# Side-chain replacements in a minibinder against NsrR

The target was the HTH-type transcriptional repressor NsrR.

Target sequence: MKLTTQTDYALRTLMFLATRSDRANVANVAQLFGISVHHVAKVVNSLAKYGYVRSIRGVGGGIELARQPREIRLGEVVERFEGSTHLLDCIDTEDICAIQSFCKLKGVLAEAERVQRAYLDSVTLADVAPTSRQLQLL

Starting binder sequence: QSEEYMEDLLFDLAQTIYFAFNEDEELLNQVDQAFEELANGGENAEEAADLLLRILDKAEDLDDEEKKEYKEEAKKFLKLLKKALRKKKKKNH

Computed backbone of the complex, before any changes:
């Protein structure tokens, strides 16, 4: 599975915000990713829509987490940004393959997807975000 | 300082538009392309600003009392951007 750029930026934005107790300046987030502020705005709008962040408008505004890092599961974030994806088209679409009803390969790949999702659902933002101490030592 | 000021205004403009059209993927692709043209300042940047203005005029989700100020500030900023782009084009020509 290859995540889209928007999902990548969403996860990185969340990790960055998890290291802070204050609002992040929009320019700092854009500089962190080497991208324009309109790309940050698109990512933040989606994150805000899903309830992960708040943004404050105006000059000197910013971005902050709306949920605790330990309450944000990576599998949920990925699903919201990527939607439902499958390794093969036949996993949730009937009648696209002649052997679909008895295909052992379909069963193996569906189980692999389930295991991947279960793992991502078991990981929180808190598990992957650097600590403030780690950032200070760098 | 002025670069950070412009980035905050551009962020607010983008948030206003992406909020207004969050479920229209085809329109959002056009919006994405328009913002890329604006950010690069290329020869299509003025057309991109015009497209965003037309999109903003149709943004009914921004007509409520709390959000109509955002719509008007976005339009004002886009009009100022267009004026600046015309000046740049004249000097380069």
């Amino acid at each position: 599975m290859k995540l889209t750029t928007q999902t990548d930026y969403a996860l990185r934005t969340l990790m960055f915000l998890a290291t802070r107790s204050d609002r992040a300046n929009v320019a700092n987030v854009a500089q962190l990713f080497g991208i324009s502020v309109h790309h940050v705005a698109k990512v933040v709008n989606s994150l805000a829509k899903y309830g992960y962040v708040r943004s404050i408008r105006g000059v000197g505004g910013g971005i902050e987490l709306a949920r605790q890092p330990r309450e944000i599961r990576l599998g949920e974030v990925v699903e919201r940004f990527e939607g439902s994806t499958h390794l093969l088209d036949c996993i949730d679409t009937e009648d696209i393959c002649a052997i679909q009803s008895f295909c052992k390969l379909k069963g193996v790949l569906a189980e692999a997807e389930r295991v991947q999702r279960a793992y991502l659902d078991s990981v929180t933002l808190a598990d992957v975000a650097p600590t403030s101490r780690q950032l200070q030592l760098l | 300082q002025s670069e950070e000021y412009m980035e905050d205004l551009l962020f607010d403009l983008a948030q206003t538009i992406y909020f207004a059209f969050n479920e229209d993927e085809e329109l959002l692709n056009q919006v994405d392309q328009a913002f890329e043209e604006l950010a690069n300042g290329g020869e299509n940047a003025e057309e991109a600003a015009d497209l965003l203005l037309r999109i903003l005029d149709k943004a009914e989700d921004l007509d409520d009392e709390e959000k109509k100020e955002y719509k008007e500030e976005a339009k004002k900023f886009l009009k100022l951007l267009k004026k600046a782009l015309r000046k740049k084009k004249k000097k380069n020509h």

Every structure and binding outcome here was predicted from modeled target–binder complexes, and none was measured.

## Ala39Glu

Ala39, in the binder's second helix, only grazed the target's His38. Set against the starting design, the Ala39Glu mutant was predicted to bind better, and it became the baseline.

Glu39 lay against target His38 and hydrogen-bonded to both its side chain and its backbone. The binder's Tyr18 also reached His38, although it lost contact with target Asn45, and binder Glu36 lost its hydrogen bonds to target His38 and His39. The longer, polar side chain probably helped by reaching partners that a methyl group could not.

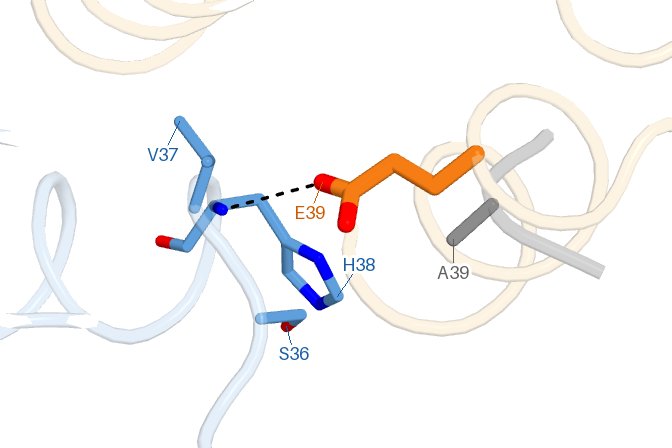
Ala39Glu beside target Ser36, Val37 and His38, with the old side chain in gray, the new one in orange and target residues in blue. The close-ups each come from a single predicted structure, whose polar contacts are dashed; the discussion ignores those that don't recur across predictions.

## Asp32Glu

Asp32, also in the binder's second helix, formed a salt bridge with target Lys42. The modeled Asp32Glu complex bound about as tightly as the baseline, so Asp32 stayed.

Glu32 made the same salt bridge. The extra methylene apparently added nothing useful.

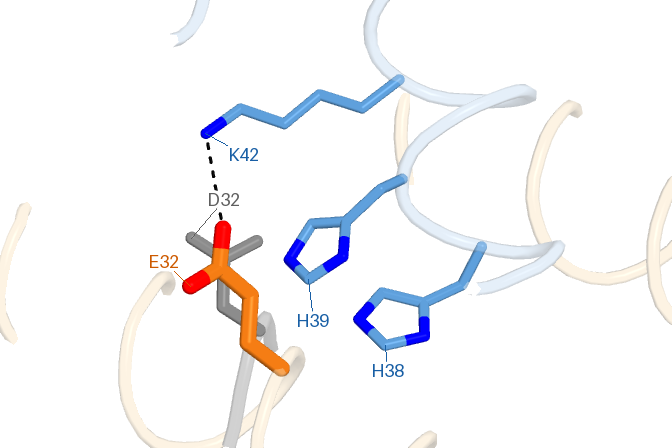
Asp32Glu with target His38, His39 and Lys42.

## Glu36Tyr

Glu36, one helical turn further along the binder, rested against target His38. With Glu36Tyr, the binder was expected to bind far more weakly, and the replacement was dropped.

Tyr36 hardly reached His38. Further away, binder Tyr5 and Asp8 lost their hold on the target loop containing Val59 and Gly60. A bulky ring may have fitted poorly where a flexible acid had sat, disturbing how the whole binder docked.

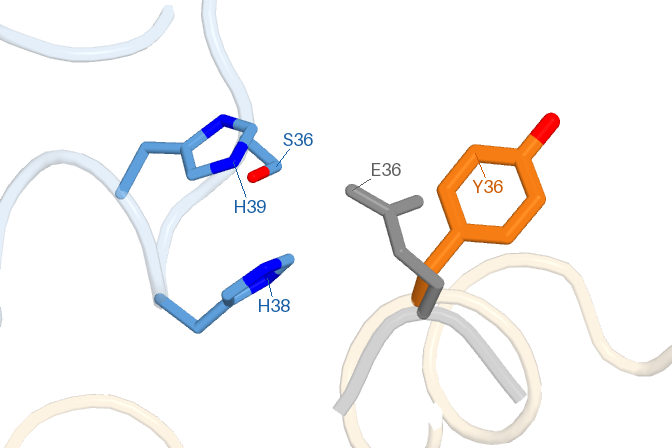
Glu36Tyr with target Ser36, His38 and His39.

## Asn22Glu

Asn22, in the loop after the binder's first helix, had no consistent contact with the target. Asn22Glu appeared to leave predicted affinity higher, and this mutant became the baseline.

Glu22 formed a salt bridge with target Lys49. Binder Glu36 also recovered its hydrogen bond to target His38, and binder Glu39 settled against target Val37. The likeliest explanation was that an idle position now offered a complementary charge to a nearby lysine.

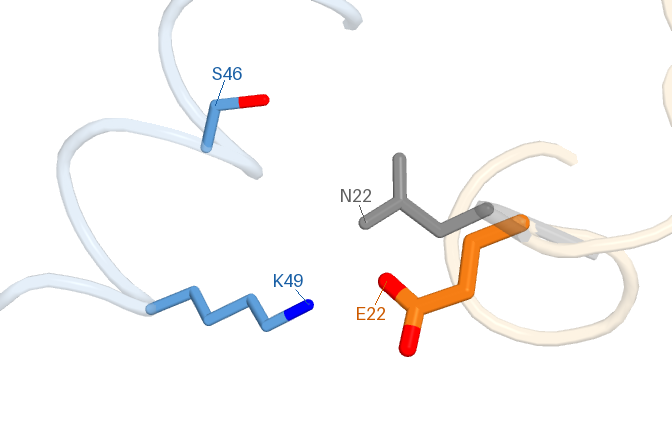
Asn22Glu with target Ser46 and Lys49.

## Asp32Glu

The binder's Asp32, still paired with target Lys42, was changed to glutamate again, now with Glu22 present. This time Asp32Glu weakened predicted binding and was not kept.

Glu32 traded the salt bridge for a hydrogen bond to target His39. Binder Tyr5 and Asp8 came away from target Val59, and binder Glu7 from target Ala27, although binder Glu73 gained a salt bridge to target Arg57. Glutamate could evidently settle in more than one way here, which may explain why the same replacement fared differently on different backgrounds.

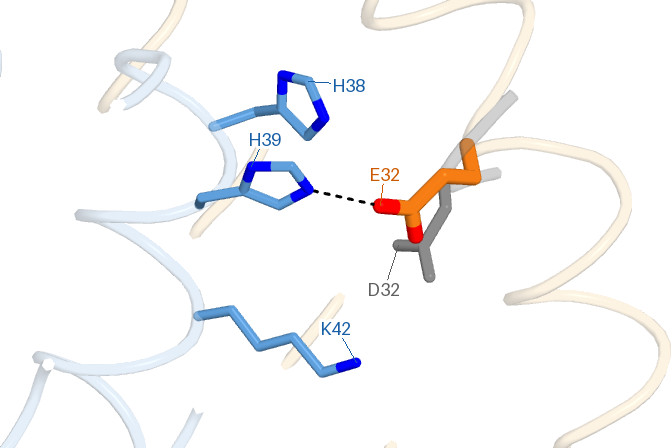
Asp32Glu with target His38, His39 and Lys42.

## Phe11Tyr

Phe11, in the binder's first helix, sat in a largely hydrophobic patch formed by target Val26, Val37, Val40, Ala41, Val44, Ser55 and Ile63. As a result of Phe11Tyr, computed affinity decreased, so Phe11 stayed.

Tyr11 hydrogen-bonded to Ser55 but lost Val44 and Ile63, and contacts from the start of the binder's helix to target Ala27 and Val59 disappeared. Accommodating the hydroxyl probably displaced the ring, at a cost the new bond did not repay.

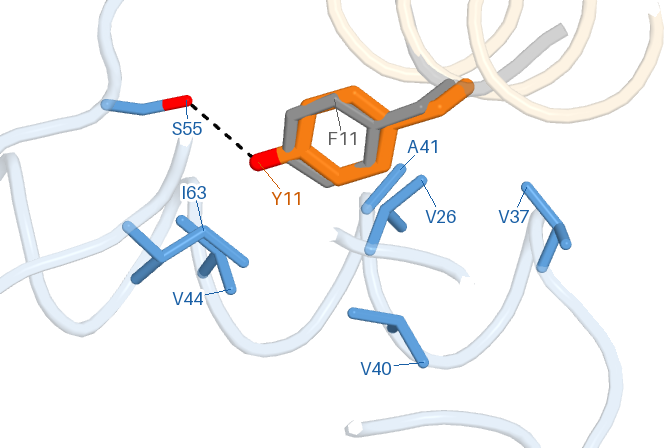
Phe11Tyr among target Val26, Val37, Val40, Ala41, Val44, Ser55 and Ile63.

## Gln15Leu/Lys87Ala

Gln15, in the binder's first helix, touched target Ala41 and hydrogen-bonded to target Asn45 and Ser55. Lys87, in its fourth helix, had no lasting target contact. Compared with the baseline, the Gln15Leu/Lys87Ala mutant was indistinguishable in predicted binding, and neither replacement was carried forward.

Leu15 gave up the hydrogen bonds and lay against target Val44 and Asn45, while binder Tyr18 picked up target Ala41 and Asn45. Ala87 stayed out of the interface. Nonpolar contact may have offset the lost bonds, though neither replacement was tested alone.

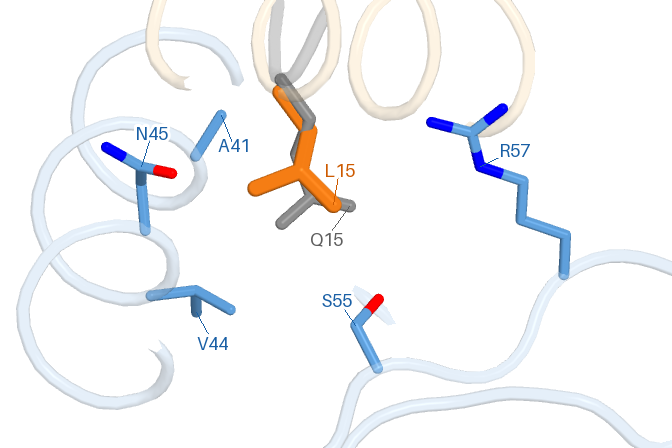
Gln15Leu with target Ala41, Val44, Asn45, Ser55 and Arg57.

## Asp8Gln

Asp8, early in the binder's first helix, touched target Val59 and hydrogen-bonded to the backbone of target Gly60. The Asp8Gln complex was predicted to hold about as tightly as the baseline, which stayed unchanged.

Gln8 only brushed target Val26, Ile56 and Gly58. Binder Tyr5 lost target Val59, while binder Glu73 gained the salt bridge to target Arg57. The even result suggested that the bond to Gly60 was dispensable, or that its loss was offset elsewhere.

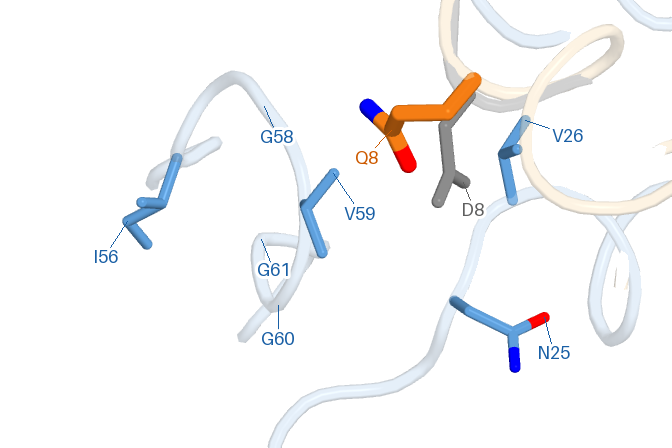
Asp8Gln with target Val26, Ile56, Gly58, Val59 and Gly60.

## Phe11Met/Thr16Ile

The binder's Phe11 occupied the hydrophobic patch, and Thr16, in the same helix, hydrogen-bonded to target Arg57. Given Phe11Met/Thr16Ile, the binder was predicted to bind much less strongly, and both replacements were discarded.

Met11 kept only target Val26 and Ala41, and Ile16 touched Arg57 without being able to hydrogen-bond through its side chain. The binder's contacts with target Ala27 and Val59 also went. Poorer coverage of the patch was a plausible cause, but it could not be separated from the loss of the threonine hydroxyl.

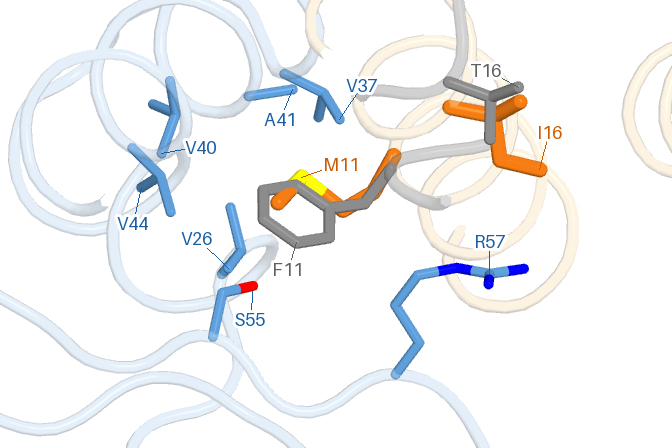
Phe11Met/Thr16Ile with target Val26, Val37, Val40, Ala41, Val44, Ser55 and Arg57.

## Tyr70Met/Glu73Leu

In the binder's fourth helix, Tyr70 leaned on target Arg57 and Glu73 made marginal contact with it. Tyr70Met/Glu73Leu seemed to leave modeled affinity lower, so the baseline stood.

Met70 scarcely met Arg57, and Leu73 had no stable target contact. Binder Asp8 and Glu36 lost their hydrogen bonds to target Gly60 and His38, while binder Glu4 gained one to target Asn25. Aromatic rings and carboxylates both suit arginine, so removing either could have been responsible.

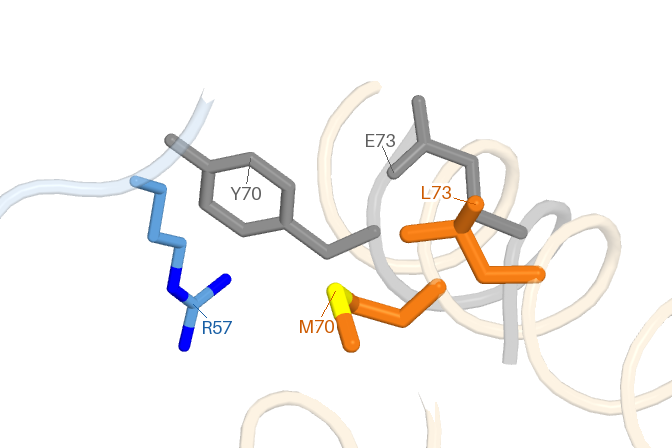
Tyr70Met/Glu73Leu near target Arg57, with the old binder laid onto the new pose.

## Phe35Leu

Phe35, in the binder's second helix, sat against target His38. Phe35Leu greatly weakened predicted binding and was not adopted.

Leu35 still touched His38, so the local contacts did not explain the size of the drop. Binder Tyr5 and Asp8 did lose the target's Val59–Gly60 loop. The aromatic ring may have made a better surface for histidine, or helped hold the binder's helices in place.

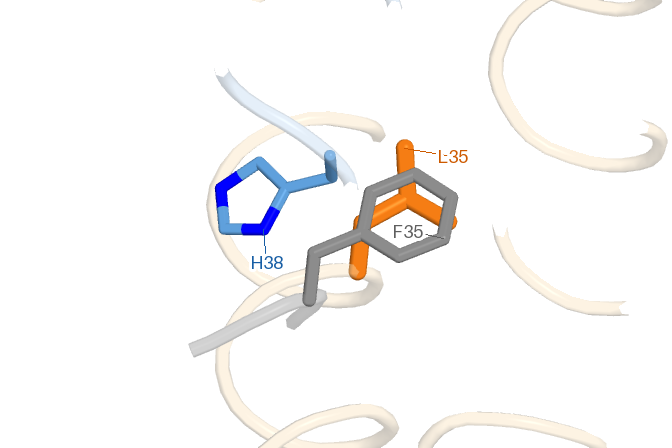
Phe35Leu with target His38.

## Phe11Thr

Here the binder's Phe11, with its broad contact across the hydrophobic patch, was replaced by threonine alone. With Phe11Thr, predicted affinity fell sharply, and phenylalanine was retained.

Thr11 reached only target Val26, and the binder's contacts with target Val59 and Gly60 were lost. Binder Glu73 gained the salt bridge to target Arg57, which was evidently no substitute. Together with the tyrosine and methionine mutants, this suggested that the patch needed a large, flat, wholly nonpolar side chain.

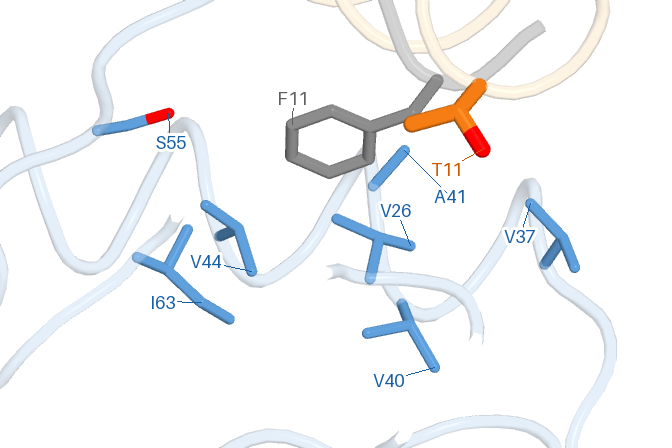
Phe11Thr among target Val26, Val37, Val40, Ala41, Val44, Ser55 and Ile63.

## Asp8Ala/Asp32Trp

The binder's Asp8 contacted target Val59 and the Gly60 backbone, while its Asp32 paired with target Lys42. Measured only by prediction against the baseline, the Asp8Ala/Asp32Trp mutant bound better, and both replacements were carried forward.

Ala8 kept Val59 without the Gly60 bond. Trp32 gave up the salt bridge and spread across target His38, His39 and Lys42. Binder Tyr18 and Glu36 gained hydrogen bonds to target His38 and Ser36, respectively, and binder Glu73 paired with target Arg57, while binder Glu39 lost its bond to the His38 side chain. The broad indole plausibly suited the histidine rings and the lysine's aliphatic stem, but this mutant alone could not apportion the credit.

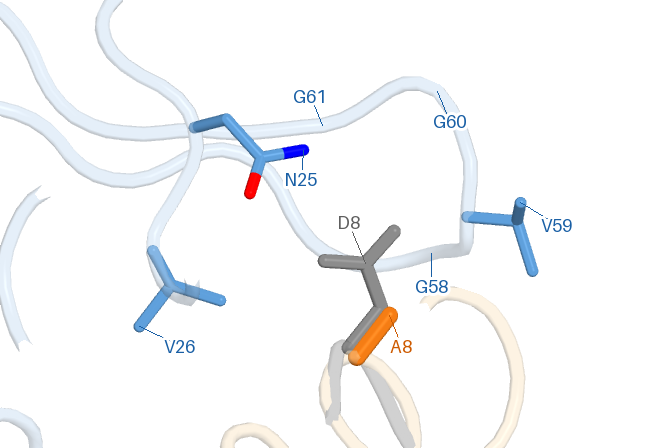
Asp8Ala with target Val26, Gly58, Val59 and Gly60.

## Trp32Glu

The binder's Trp32, covering target His38, His39 and Lys42, was changed to glutamate with Ala8 left in place. The modeled Trp32Glu complex bound less tightly than the baseline, so tryptophan stayed.

Glu32 restored the Lys42 salt bridge but left the histidines, and binder Glu36 lost its bond to target Ser36. Because only position 32 changed, this supported the idea that broad aromatic contact was worth more here than an exposed ion pair.

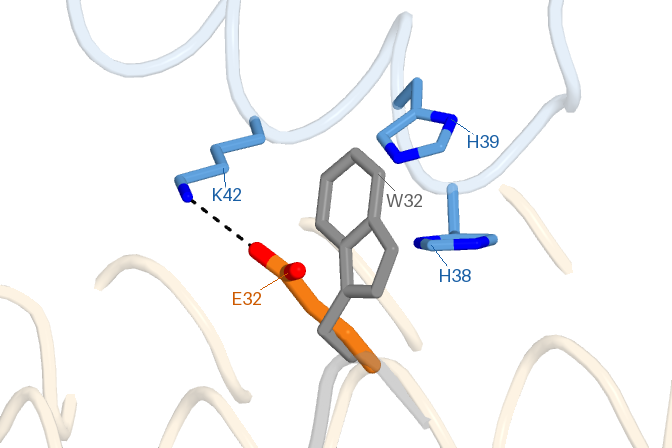
Trp32Glu with target His38, His39 and Lys42.

## Phe19Glu/Trp32Glu

Phe19, late in the binder's first helix, just skimmed target Asn45, while Trp32 lay over the target's histidines and Lys42. Carrying Phe19Glu/Trp32Glu, the binder was expected to bind less strongly, and neither replacement was kept.

Glu19 formed a salt bridge with target Arg57, and Glu32 formed one with Lys42. Binder Tyr18 and Glu36 lost their hydrogen bonds to target His38 and Ser36, though binder Glu39 regained its bond to His38. Since Trp32Glu had been unfavorable alone, it could account for the result. Whatever Glu19 contributed did not make up the difference.

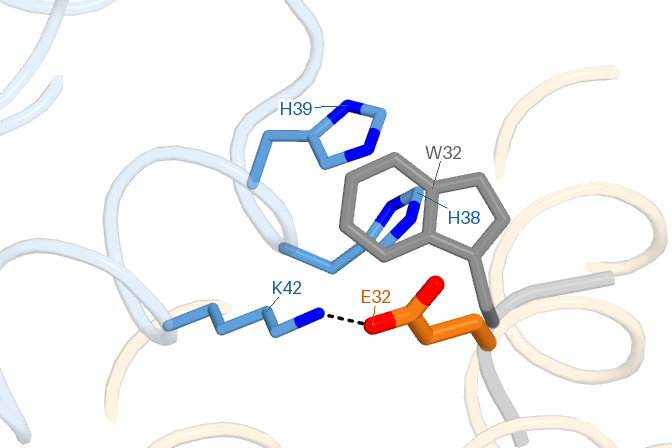
Trp32Glu with target His38, His39 and Lys42.

## Asp12Asn

Asp12, in the binder's first helix, lay against target Arg57 and hydrogen-bonded to the backbone of target Gly58. Asp12Asn appeared to leave predicted affinity lower, and Asp12 was retained.

Asn12 still touched Arg57 but lost the Gly58 bond. The two side chains are nearly the same size, so the carboxylate probably mattered, both as a stronger hydrogen-bond acceptor and as a negative charge beside arginine.

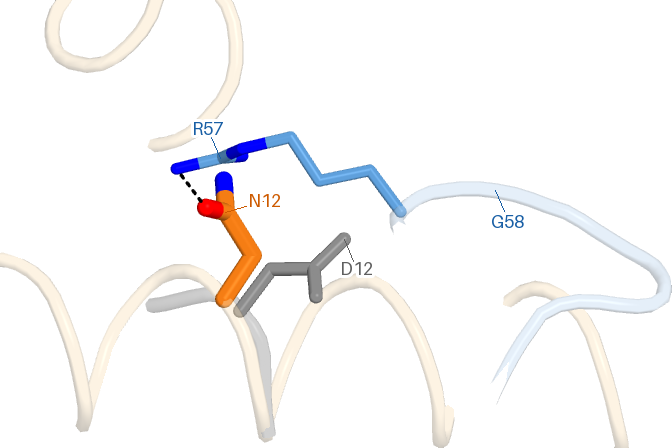
Asp12Asn with target Arg57 and Gly58.

## The final design

The best design overall carried Asp8Ala/Asn22Glu/Asp32Trp/Ala39Glu. It was predicted to bind far better than the starting binder, with a confidently modeled interface.

Final binder sequence: QSEEYMEALLFDLAQTIYFAFEEDEELLNQVWQAFEELENGGENAEEAADLLLRILDKAEDLDDEEKKEYKEEAKKFLKLLKKALRKKKKKNH

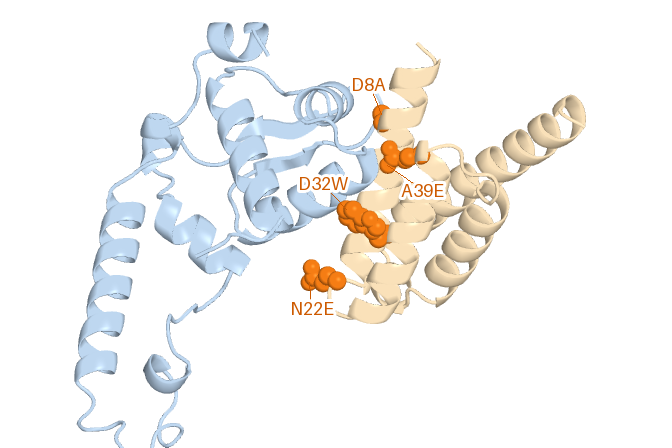
The whole final complex, with the target in pale blue, the binder in pale orange and the side chains that differ from the start as orange spheres.

## What NsrR wanted from a binder

The predictions favored phenylalanine at binder position 11, covering the target's hydrophobic patch around Val26, Val37, Val40, Ala41 and Val44. Every mutant with a smaller or hydroxyl-bearing side chain there fared worse.

Around target His38, they favored a mix of aromatic and acidic binder residues: Trp32 and Phe35 for broad contact, alongside Tyr18, with Glu36 and Glu39 hydrogen-bonding to the target's Ser36–His38 stretch. Glutamate at 32, leucine at 35 and tyrosine at 36 were choices to avoid.

Near the target's basic residues, the models preferred binder Glu22 opposite Lys49 and binder Asp12 beside Arg57 and Gly58. Binder Thr16, Tyr70 and Glu73 also seemed worth keeping near Arg57, though they were changed only in double mutants. Binder position 8 appeared tolerant, as did position 15 on thinner evidence. Overall, the predictions favored adding polar contacts from underused positions, but not trading well-fitted aromatic surface for a hydrogen bond or salt bridge.